Scientist: The target is the bacterial growth inhibitor PemK: MGLSQYDVCLVQLDPTVGKEIKKTRPCLILSPDEMNEFSHTIIIAPMTTKDHLEIPTRIRTKFQKKIGWIALDQLGSIDKRRITKTLGAINRTCISKIKAVLKEMLID

The starting minibinder is: KISKKEFRKEFKKYLKEFFSFKIARRFFESGHGEELMRLLLSLGLIEPEEFEKALQRLERRYEEFLEKFR

Predicted starting complex, target first:
Amino acid sequence: MGLSQYDVCLVQLDPTVGKEIKKTRPCLILSPDEMNEFSHTIIIAPMTTKDHLEIPTRIRTKFQKKIGWIALDQLGSIDKRRITKTLGAINRTCISKIKAVLKEMLID
Amino acid sequence: KISKKEFRKEFKKYLKEFFSFKIARRFFESGHGEELMRLLLSLGLIEPEEFEKALQRLERRYEEFLEKFR
């Protein structure tokens, strides 16, 4: 499975103890291609359809004709085995905003 | 009393600090702190010669935040 930086993928969440329902969420791949190829884990940010106007770490974007938000506050590392499907690249116009938000949270 | 504008500024500052802590906790407690730093390097947000200093700074922020909420 080819995993590229800034691709959207579907990620399988861990089942809650005692529950049989599997959940998958769209997530944006943020880790560089080298990490995606050679590491057991990759770095993603989940995407949501809920509009959280007061949350400065969420970025509005359009993907496959639908509006969603990239939840950078939920940045995380996942095992690649949780990825069930890739859906293609995010709109390039949001990349600079992603970098700016990450800089504000983690560097500044 | 503070204005609504001032309150929103302080609230957003608080949210950024809180989310910085949550991200640091997630990565360092799982043993993936270096992967986080590799991401930041790949995005051009830190320079290669700054890698160890940036890692130490983020680890210190995380430890300081934990002390506040013991």

Every structure here is generated by a model, and every effect on binding is predicted from those structures rather than measured.

What happens with E35L and L45E in the binder?

Colleague: That mutant ranks far lower than its parent, the starting design. In the binder's second helix, Glu35 hydrogen-bonds to the target's Thr41 and Ser77, whereas leucine can only rest against target Met35 and Thr41. Binder Leu45, in a loop, lies against target Leu102 and Lys103. Glutamate there gains a salt bridge to Lys103 but lets go of Leu102. Either loss could outweigh the new contacts.

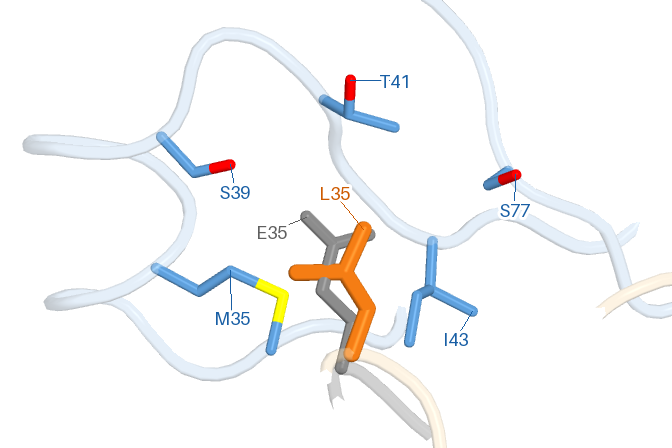
E35L is shown with the old side chain gray, the new one orange and the target's residues, including Met35, Thr41 and Ser77, blue. In every panel, a dashed line is a polar contact in that particular model; the description keeps to bonds found in a majority of the models.

Scientist: What about R38Q with L40G, both in the second helix?

Colleague: The model finds it far less likely to bind. In the parent, Arg38 meets target Met35 and Leu40 meets target Leu106. The mutant has no reliable placement, so its contacts are unknown. Glycine removes a hydrophobic side chain and tends to loosen helices, a plausible cause, though R38Q may contribute.

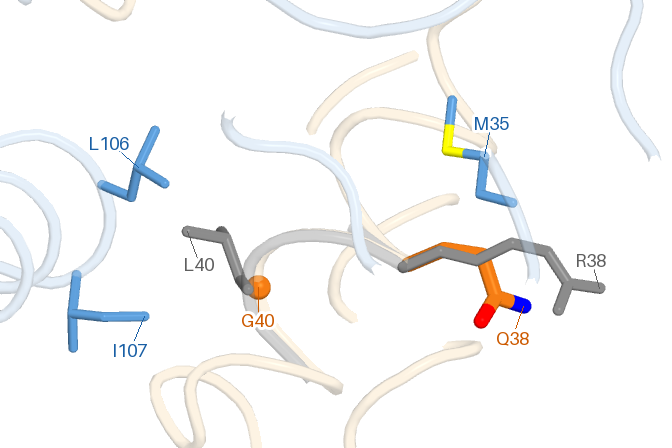
R38Q and L40G appear beside target Met35, Leu106 and Ile107.

Scientist: And F27I together with E35M?

Colleague: Predicted binding is far worse, and the model cannot settle on a complex. The parent's Phe27, in the first helix, spreads its ring across target Ile43, Leu75, Gly76 and Ser77. Isoleucine probably cannot cover that patch, while methionine lacks the carboxylate that Glu35 offers to the hydroxyls of target Thr41 and Ser77.

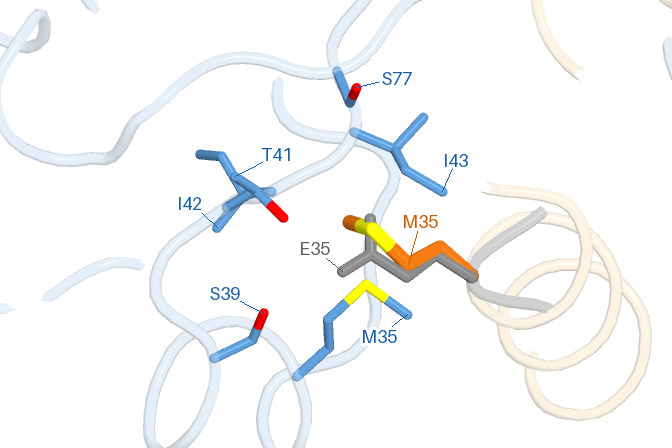
E35M is drawn near target Met35, Thr41, Ile43 and Ser77.

Scientist: How does L40I with R61M fare?

Colleague: It ranks far below the parent. From the binder's third helix, Arg61 hydrogen-bonds to the backbone of target Met105, Leu106 and Asp108. Methionine's side chain cannot donate such bonds and finds no lasting contact. Binder Ile40 keeps target Leu106 and adds Ile107, so losing arginine looks the likelier cause, although a beta-branched residue may also suit the helix less well.

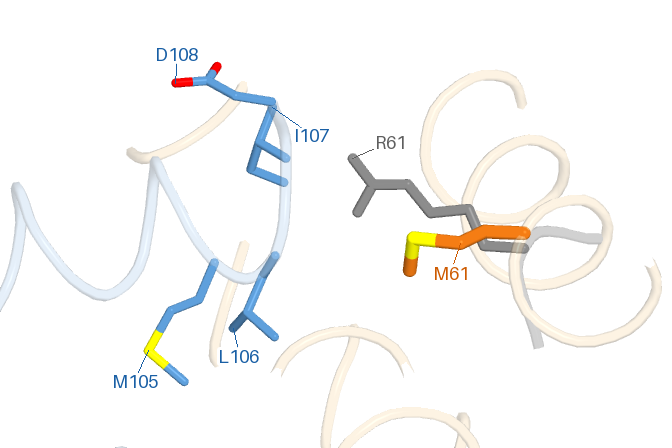
R61M is shown with target Met105, Leu106, Ile107 and Asp108.

Scientist: Suppose the swaps are L40V and R57L.

Colleague: That mutant is predicted to bind worse. Binder Val40 touches target Leu106 and Ile107, and position 57, in the third helix, only grazes Ile107 with either side chain. The binder's Arg61, however, loses its bond to the backbone of target Met105. The swaps may be disturbing that neighbouring interaction indirectly.

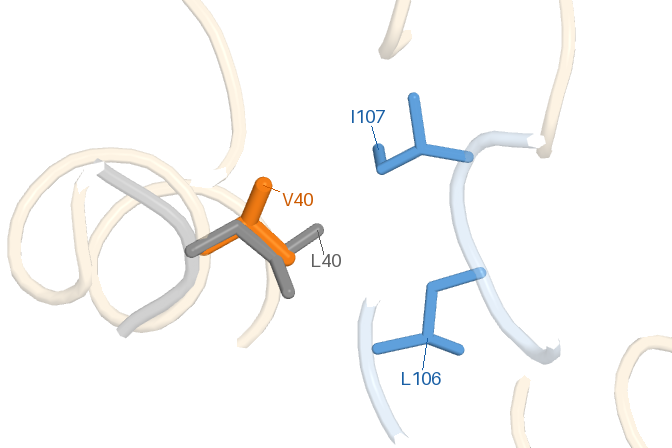
L40V appears next to target Leu106 and Ile107.

Scientist: What does I23G do on its own?

Colleague: It makes binding far less likely, by the model. Ile23 projects from the binder's first helix against target Asp73, Leu75, Met105 and Leu106, and glycine holds none of them. Binder Leu39 also loses target Leu75, and binder Arg61 its bond to Leu106. As a lone swap, this ties the drop to position 23, probably through both lost hydrophobic packing and a floppier helix.

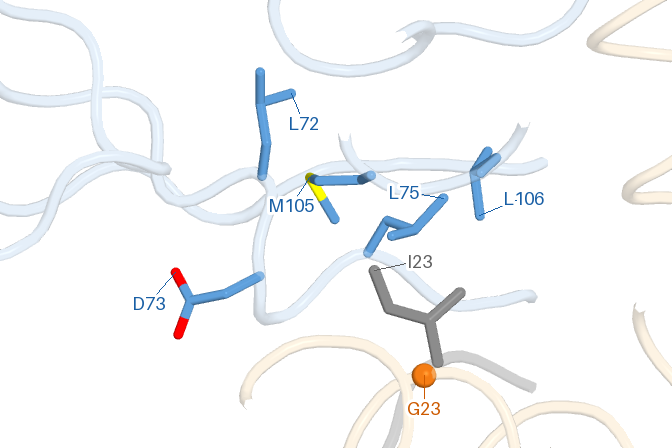
I23G is drawn among target Asp73, Leu75, Met105 and Leu106.

Scientist: How about L36V plus L45Q?

Colleague: It ranks far lower, with no trustworthy arrangement of the two proteins. The parent's Leu36, in the second helix, only brushes target Ile43, Leu75 and Leu106. Glutamine at 45 puts a polar amide where leucine meets target Leu102 and Lys103. That could weaken the contact, or valine could unsettle the helix.

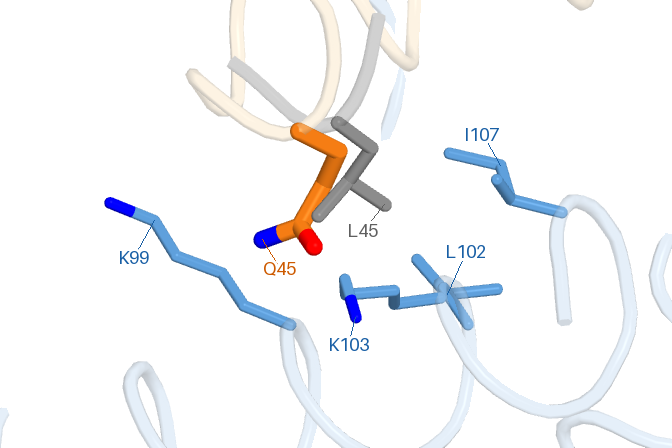
L45Q is shown near target Lys99, Leu102, Lys103 and Ile107.

Scientist: What comes of F19Y and R61H?

Colleague: The model expects worse binding. In the binder's first helix, Phe19 touches target Ile55, Thr57 and Asp73, while tyrosine retains only Asp73. Histidine at 61 makes none of arginine's bonds to the target backbone, perhaps because it is too short. Both sites lose contacts, so I cannot single one out.

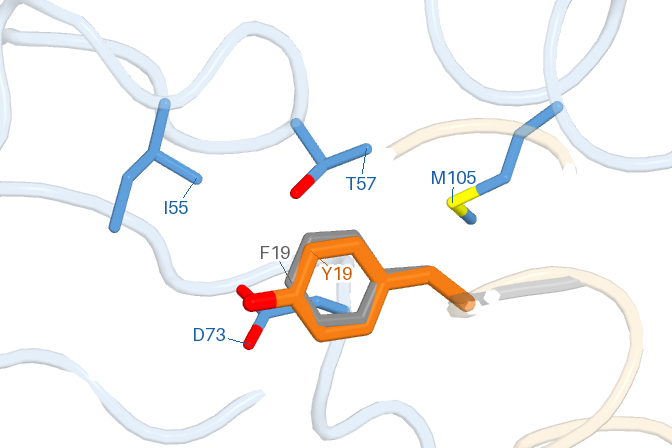
F19Y appears with target Ile55, Thr57, Asp73 and Met105.

Scientist: And F19V paired with L43R?

Colleague: This one is far less likely to bind, according to the model, which gives it no dependable position. Valine replaces the ring that lies against target Ile55, Thr57 and Asp73. The parent's Leu43, in the second helix, lightly touches target Gln5, Tyr6, Lys99 and Leu102. A long, positive arginine might fit poorly beside that lysine and leucine, but this is conjecture.

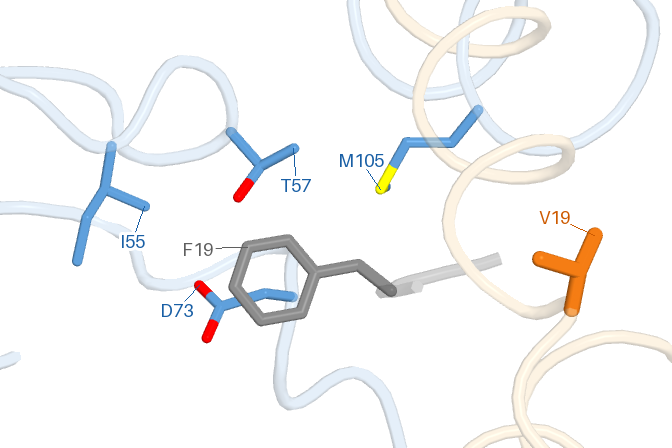
F19V is laid onto the parent's pose, beside target Ile55, Thr57, Asp73 and Met105.

Scientist: What about F19L with F27K?

Colleague: It falls far lower in the ranking, again without a credible complex. Leucine keeps position 19 hydrophobic, whereas lysine puts a charge where the binder's Phe27 covers target Ile43 and Leu75. I suspect the lysine more, though neither mutant that replaces Phe27 changes it alone.

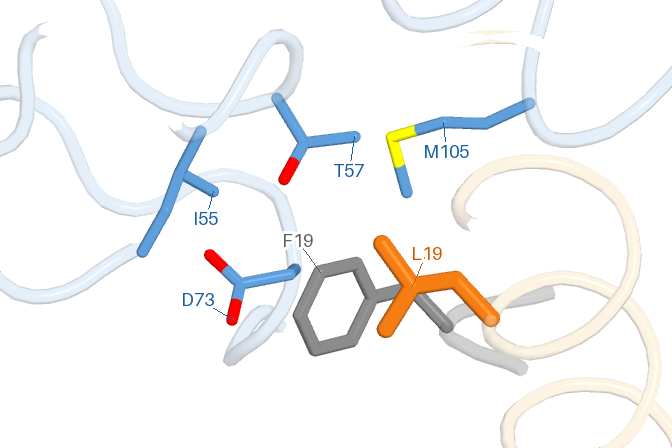
F19L is drawn with target Ile55, Thr57, Asp73 and Met105.

Scientist: How do K1M and S30K turn out?

Colleague: They are predicted to improve binding, and this mutant becomes the parent. Position 1, at the binder's tip, has no stable contact before or after. In the first helix, Lys30 just reaches target Ser77, where Ser30 has no regular partner. Elsewhere, binder Ser20 gains packing against target Met105, and binder His32 loses its packing against Ser77. These small shifts do not clearly explain the gain.

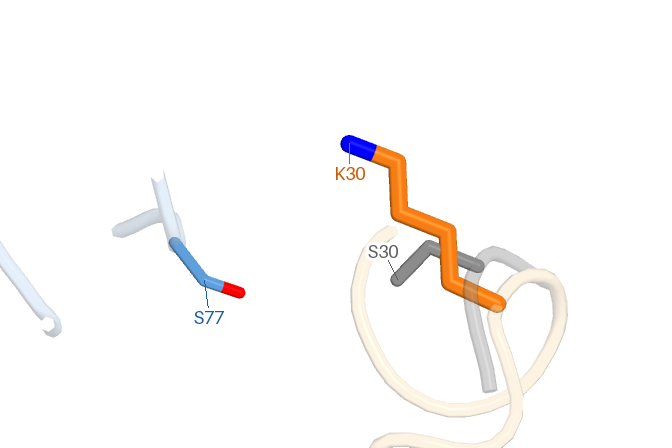
S30K is shown beside target Ser77.

Scientist: On that parent, what do L43M and R57S do?

Colleague: The ranking stays about level, so the parent is kept. Its Leu43 contacts target Lys99, while methionine also reaches Tyr6, Leu30 and Leu102 and adds a backbone hydrogen bond with Lys99. Serine, though, gives up the bond that Arg57 makes in this parent to the backbone of target Ile107. A gain and a loss may be cancelling.

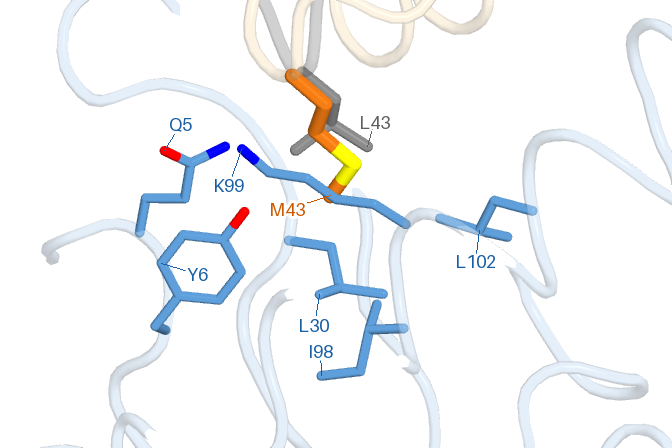
L43M appears among target Tyr6, Leu30, Lys99 and Leu102.

Scientist: What about R8Y with F19A?

Colleague: By the model, it is more likely to bind, and both swaps carry forward. Position 8, in the first helix, has no persistent target contact as either residue. The parent's Phe19 touches target Thr57 and Asp73, and alanine keeps only Asp73, so added contact is not the explanation. Perhaps a small, helix-favoring residue sits more comfortably here, but Tyr8 could also matter.

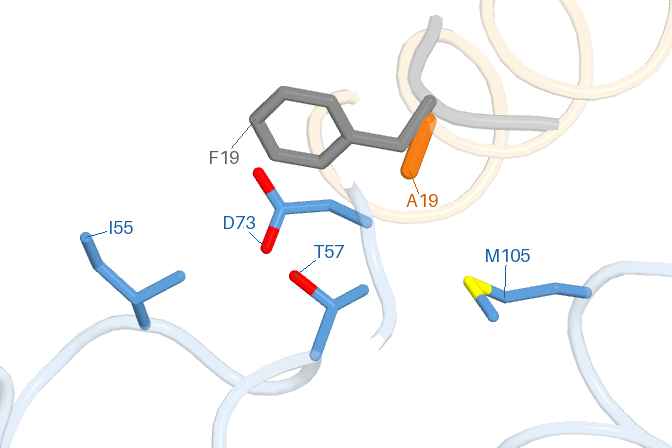
F19A is drawn near target Ile55, Thr57, Asp73 and Met105.

Scientist: And R57Q combined with R61M?

Colleague: Predicted binding gets worse. The parent's Arg57 bonds to the backbone of target Ile107, and its Arg61 to that of Met105 and Asp108. Neither replacement holds on to the target. Arginine's reach and multiple hydrogen-bond donors seem well matched to the backbone oxygens at this end of PemK.

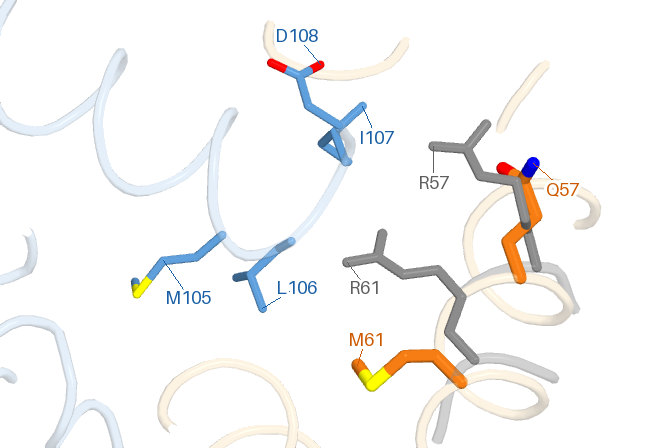
R61M and R57Q are shown with target Met105, Leu106, Ile107 and Asp108.

Scientist: What is the effect of K5E alone?

Colleague: It ranks about the same and is not kept. Neither lysine nor glutamate at this early position in the first helix engages the target, which probably explains why reversing the charge matters so little. Binder Leu43 picks up a contact with target Lys99, without evident benefit.

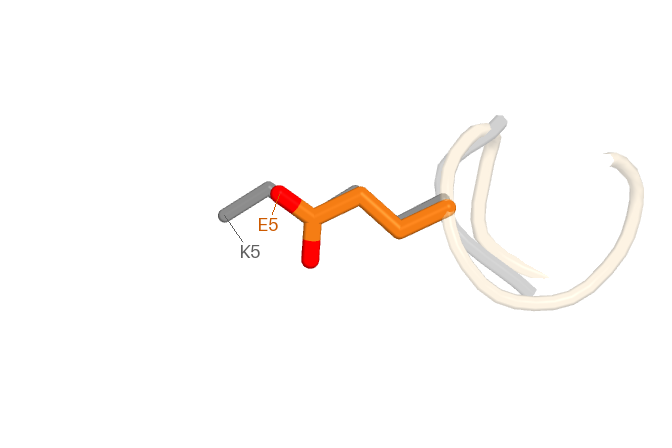
K5E is shown with no target residue close enough to draw.

Scientist: How does A19F with E63Q compare?

Colleague: It ranks lower than the parent. The restored phenylalanine adds target Thr57 to alanine's contact with Asp73, but binder Arg26 loses its packing against target Gln74. Position 63, in the third helix, has no lasting contact either way. Together with the earlier F19A mutant, this suggests that alanine suits position 19 better than phenylalanine, although each comparison includes a second swap.

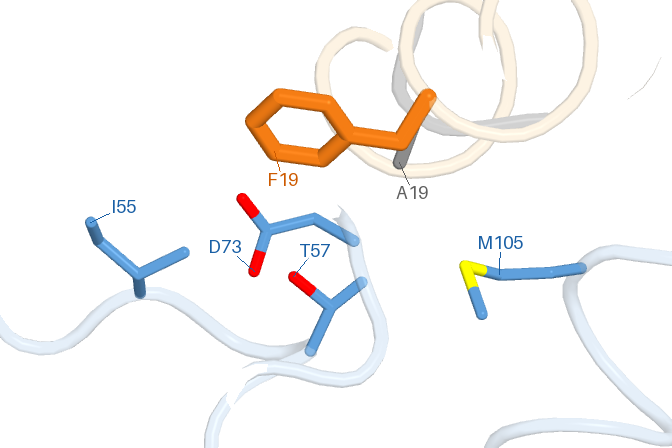
A19F appears beside target Ile55, Thr57, Asp73 and Met105.

Scientist: What happens with A24L?

Colleague: The mutant is predicted to bind better and becomes the parent. Alanine at this first-helix position makes no sustained contact, whereas leucine reaches target Leu106. Binder Arg61 also gains a bond to the backbone of target Ile107, while binder Leu40 loses its contact with Leu106. The gain belongs to this one swap, plausibly because the longer side chain covers the target's hydrophobic leucine more snugly.

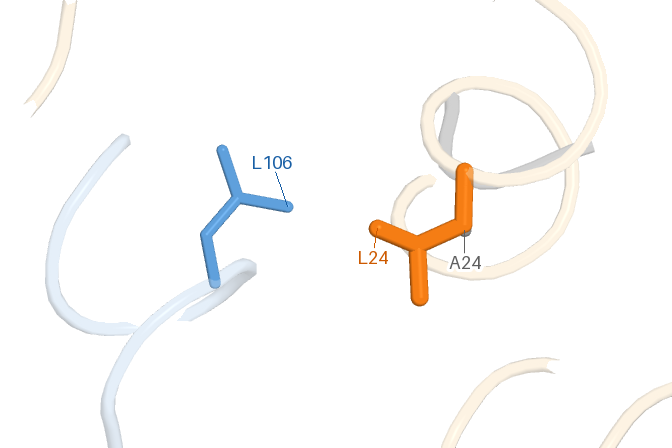
A24L is drawn next to target Leu106.

Scientist: And K12L?

Colleague: Predicted binding is essentially unchanged, so Lys12 stays. Both residues lean from the binder's first helix onto target Pro56. The hydrocarbon part of lysine probably already supplies what leucine would.

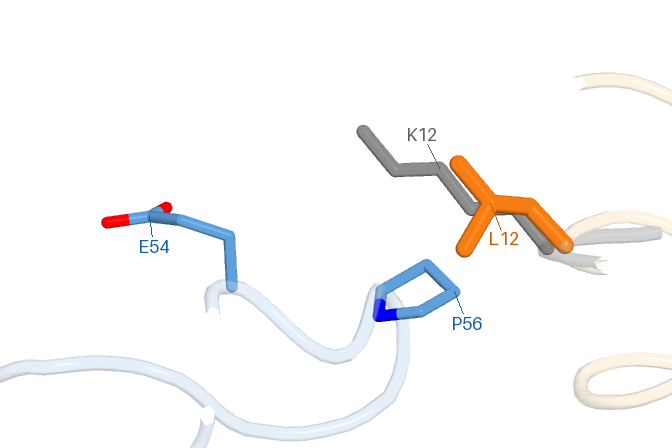
K12L is shown near target Glu54 and Pro56.

Scientist: Which design ranks highest overall?

Colleague: The one carrying K1M, R8Y, F19A, A24L and S30K. It ranks far above the start, and the model is confident of its interface. Its sequence is: MISKKEFYKEFKKYLKEFASFKILRRFFEKGHGEELMRLLLSLGLIEPEEFEKALQRLERRYEEFLEKFR

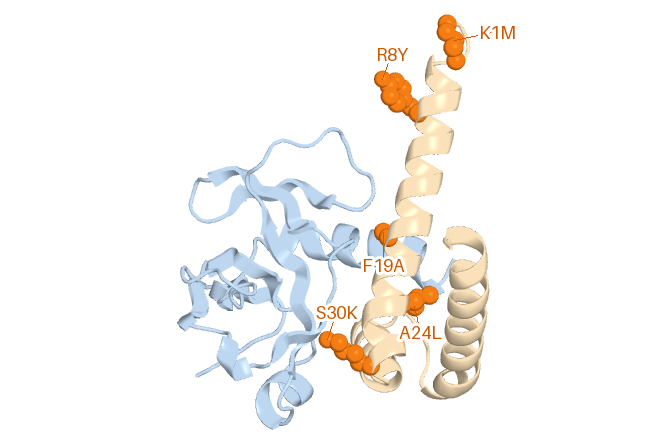
The whole final complex is shown with the target pale blue, the binder pale orange and the side chains that differ from the start as orange spheres.

Scientist: So what does PemK want from a binder?

Colleague: The predictions favor hydrophobic cover over the target's Ile43, Leu75, Met105 and Leu106, shared among the binder's Ile23, Leu24, Phe27 and Leu39. Single swaps support sizeable aliphatic side chains at 23 and 24. Paired swaps suggest keeping an aromatic ring at 27, leucine at 40, leucine at 45 against target Leu102, and a small alanine at 19.

Around that core, they favor polar groups with specific partners. Binder Glu35 bonds to target Thr41 and Ser77, and binder Arg61 to the target backbone from Met105 to Asp108. In the final model, binder Lys22 and Lys16 also form salt bridges with target Asp73 and Glu104, respectively, and binder Arg26 bonds to the backbone of target Asp73 and Leu75, though no swap tests those three.

The predictions tolerate a charge reversal at binder position 5 and leucine at 12. They disfavor mutants that put glycine in the contacting helices, place polar or charged residues at 27 or 45, or trade away the hydrogen bonds of Glu35 or Arg61.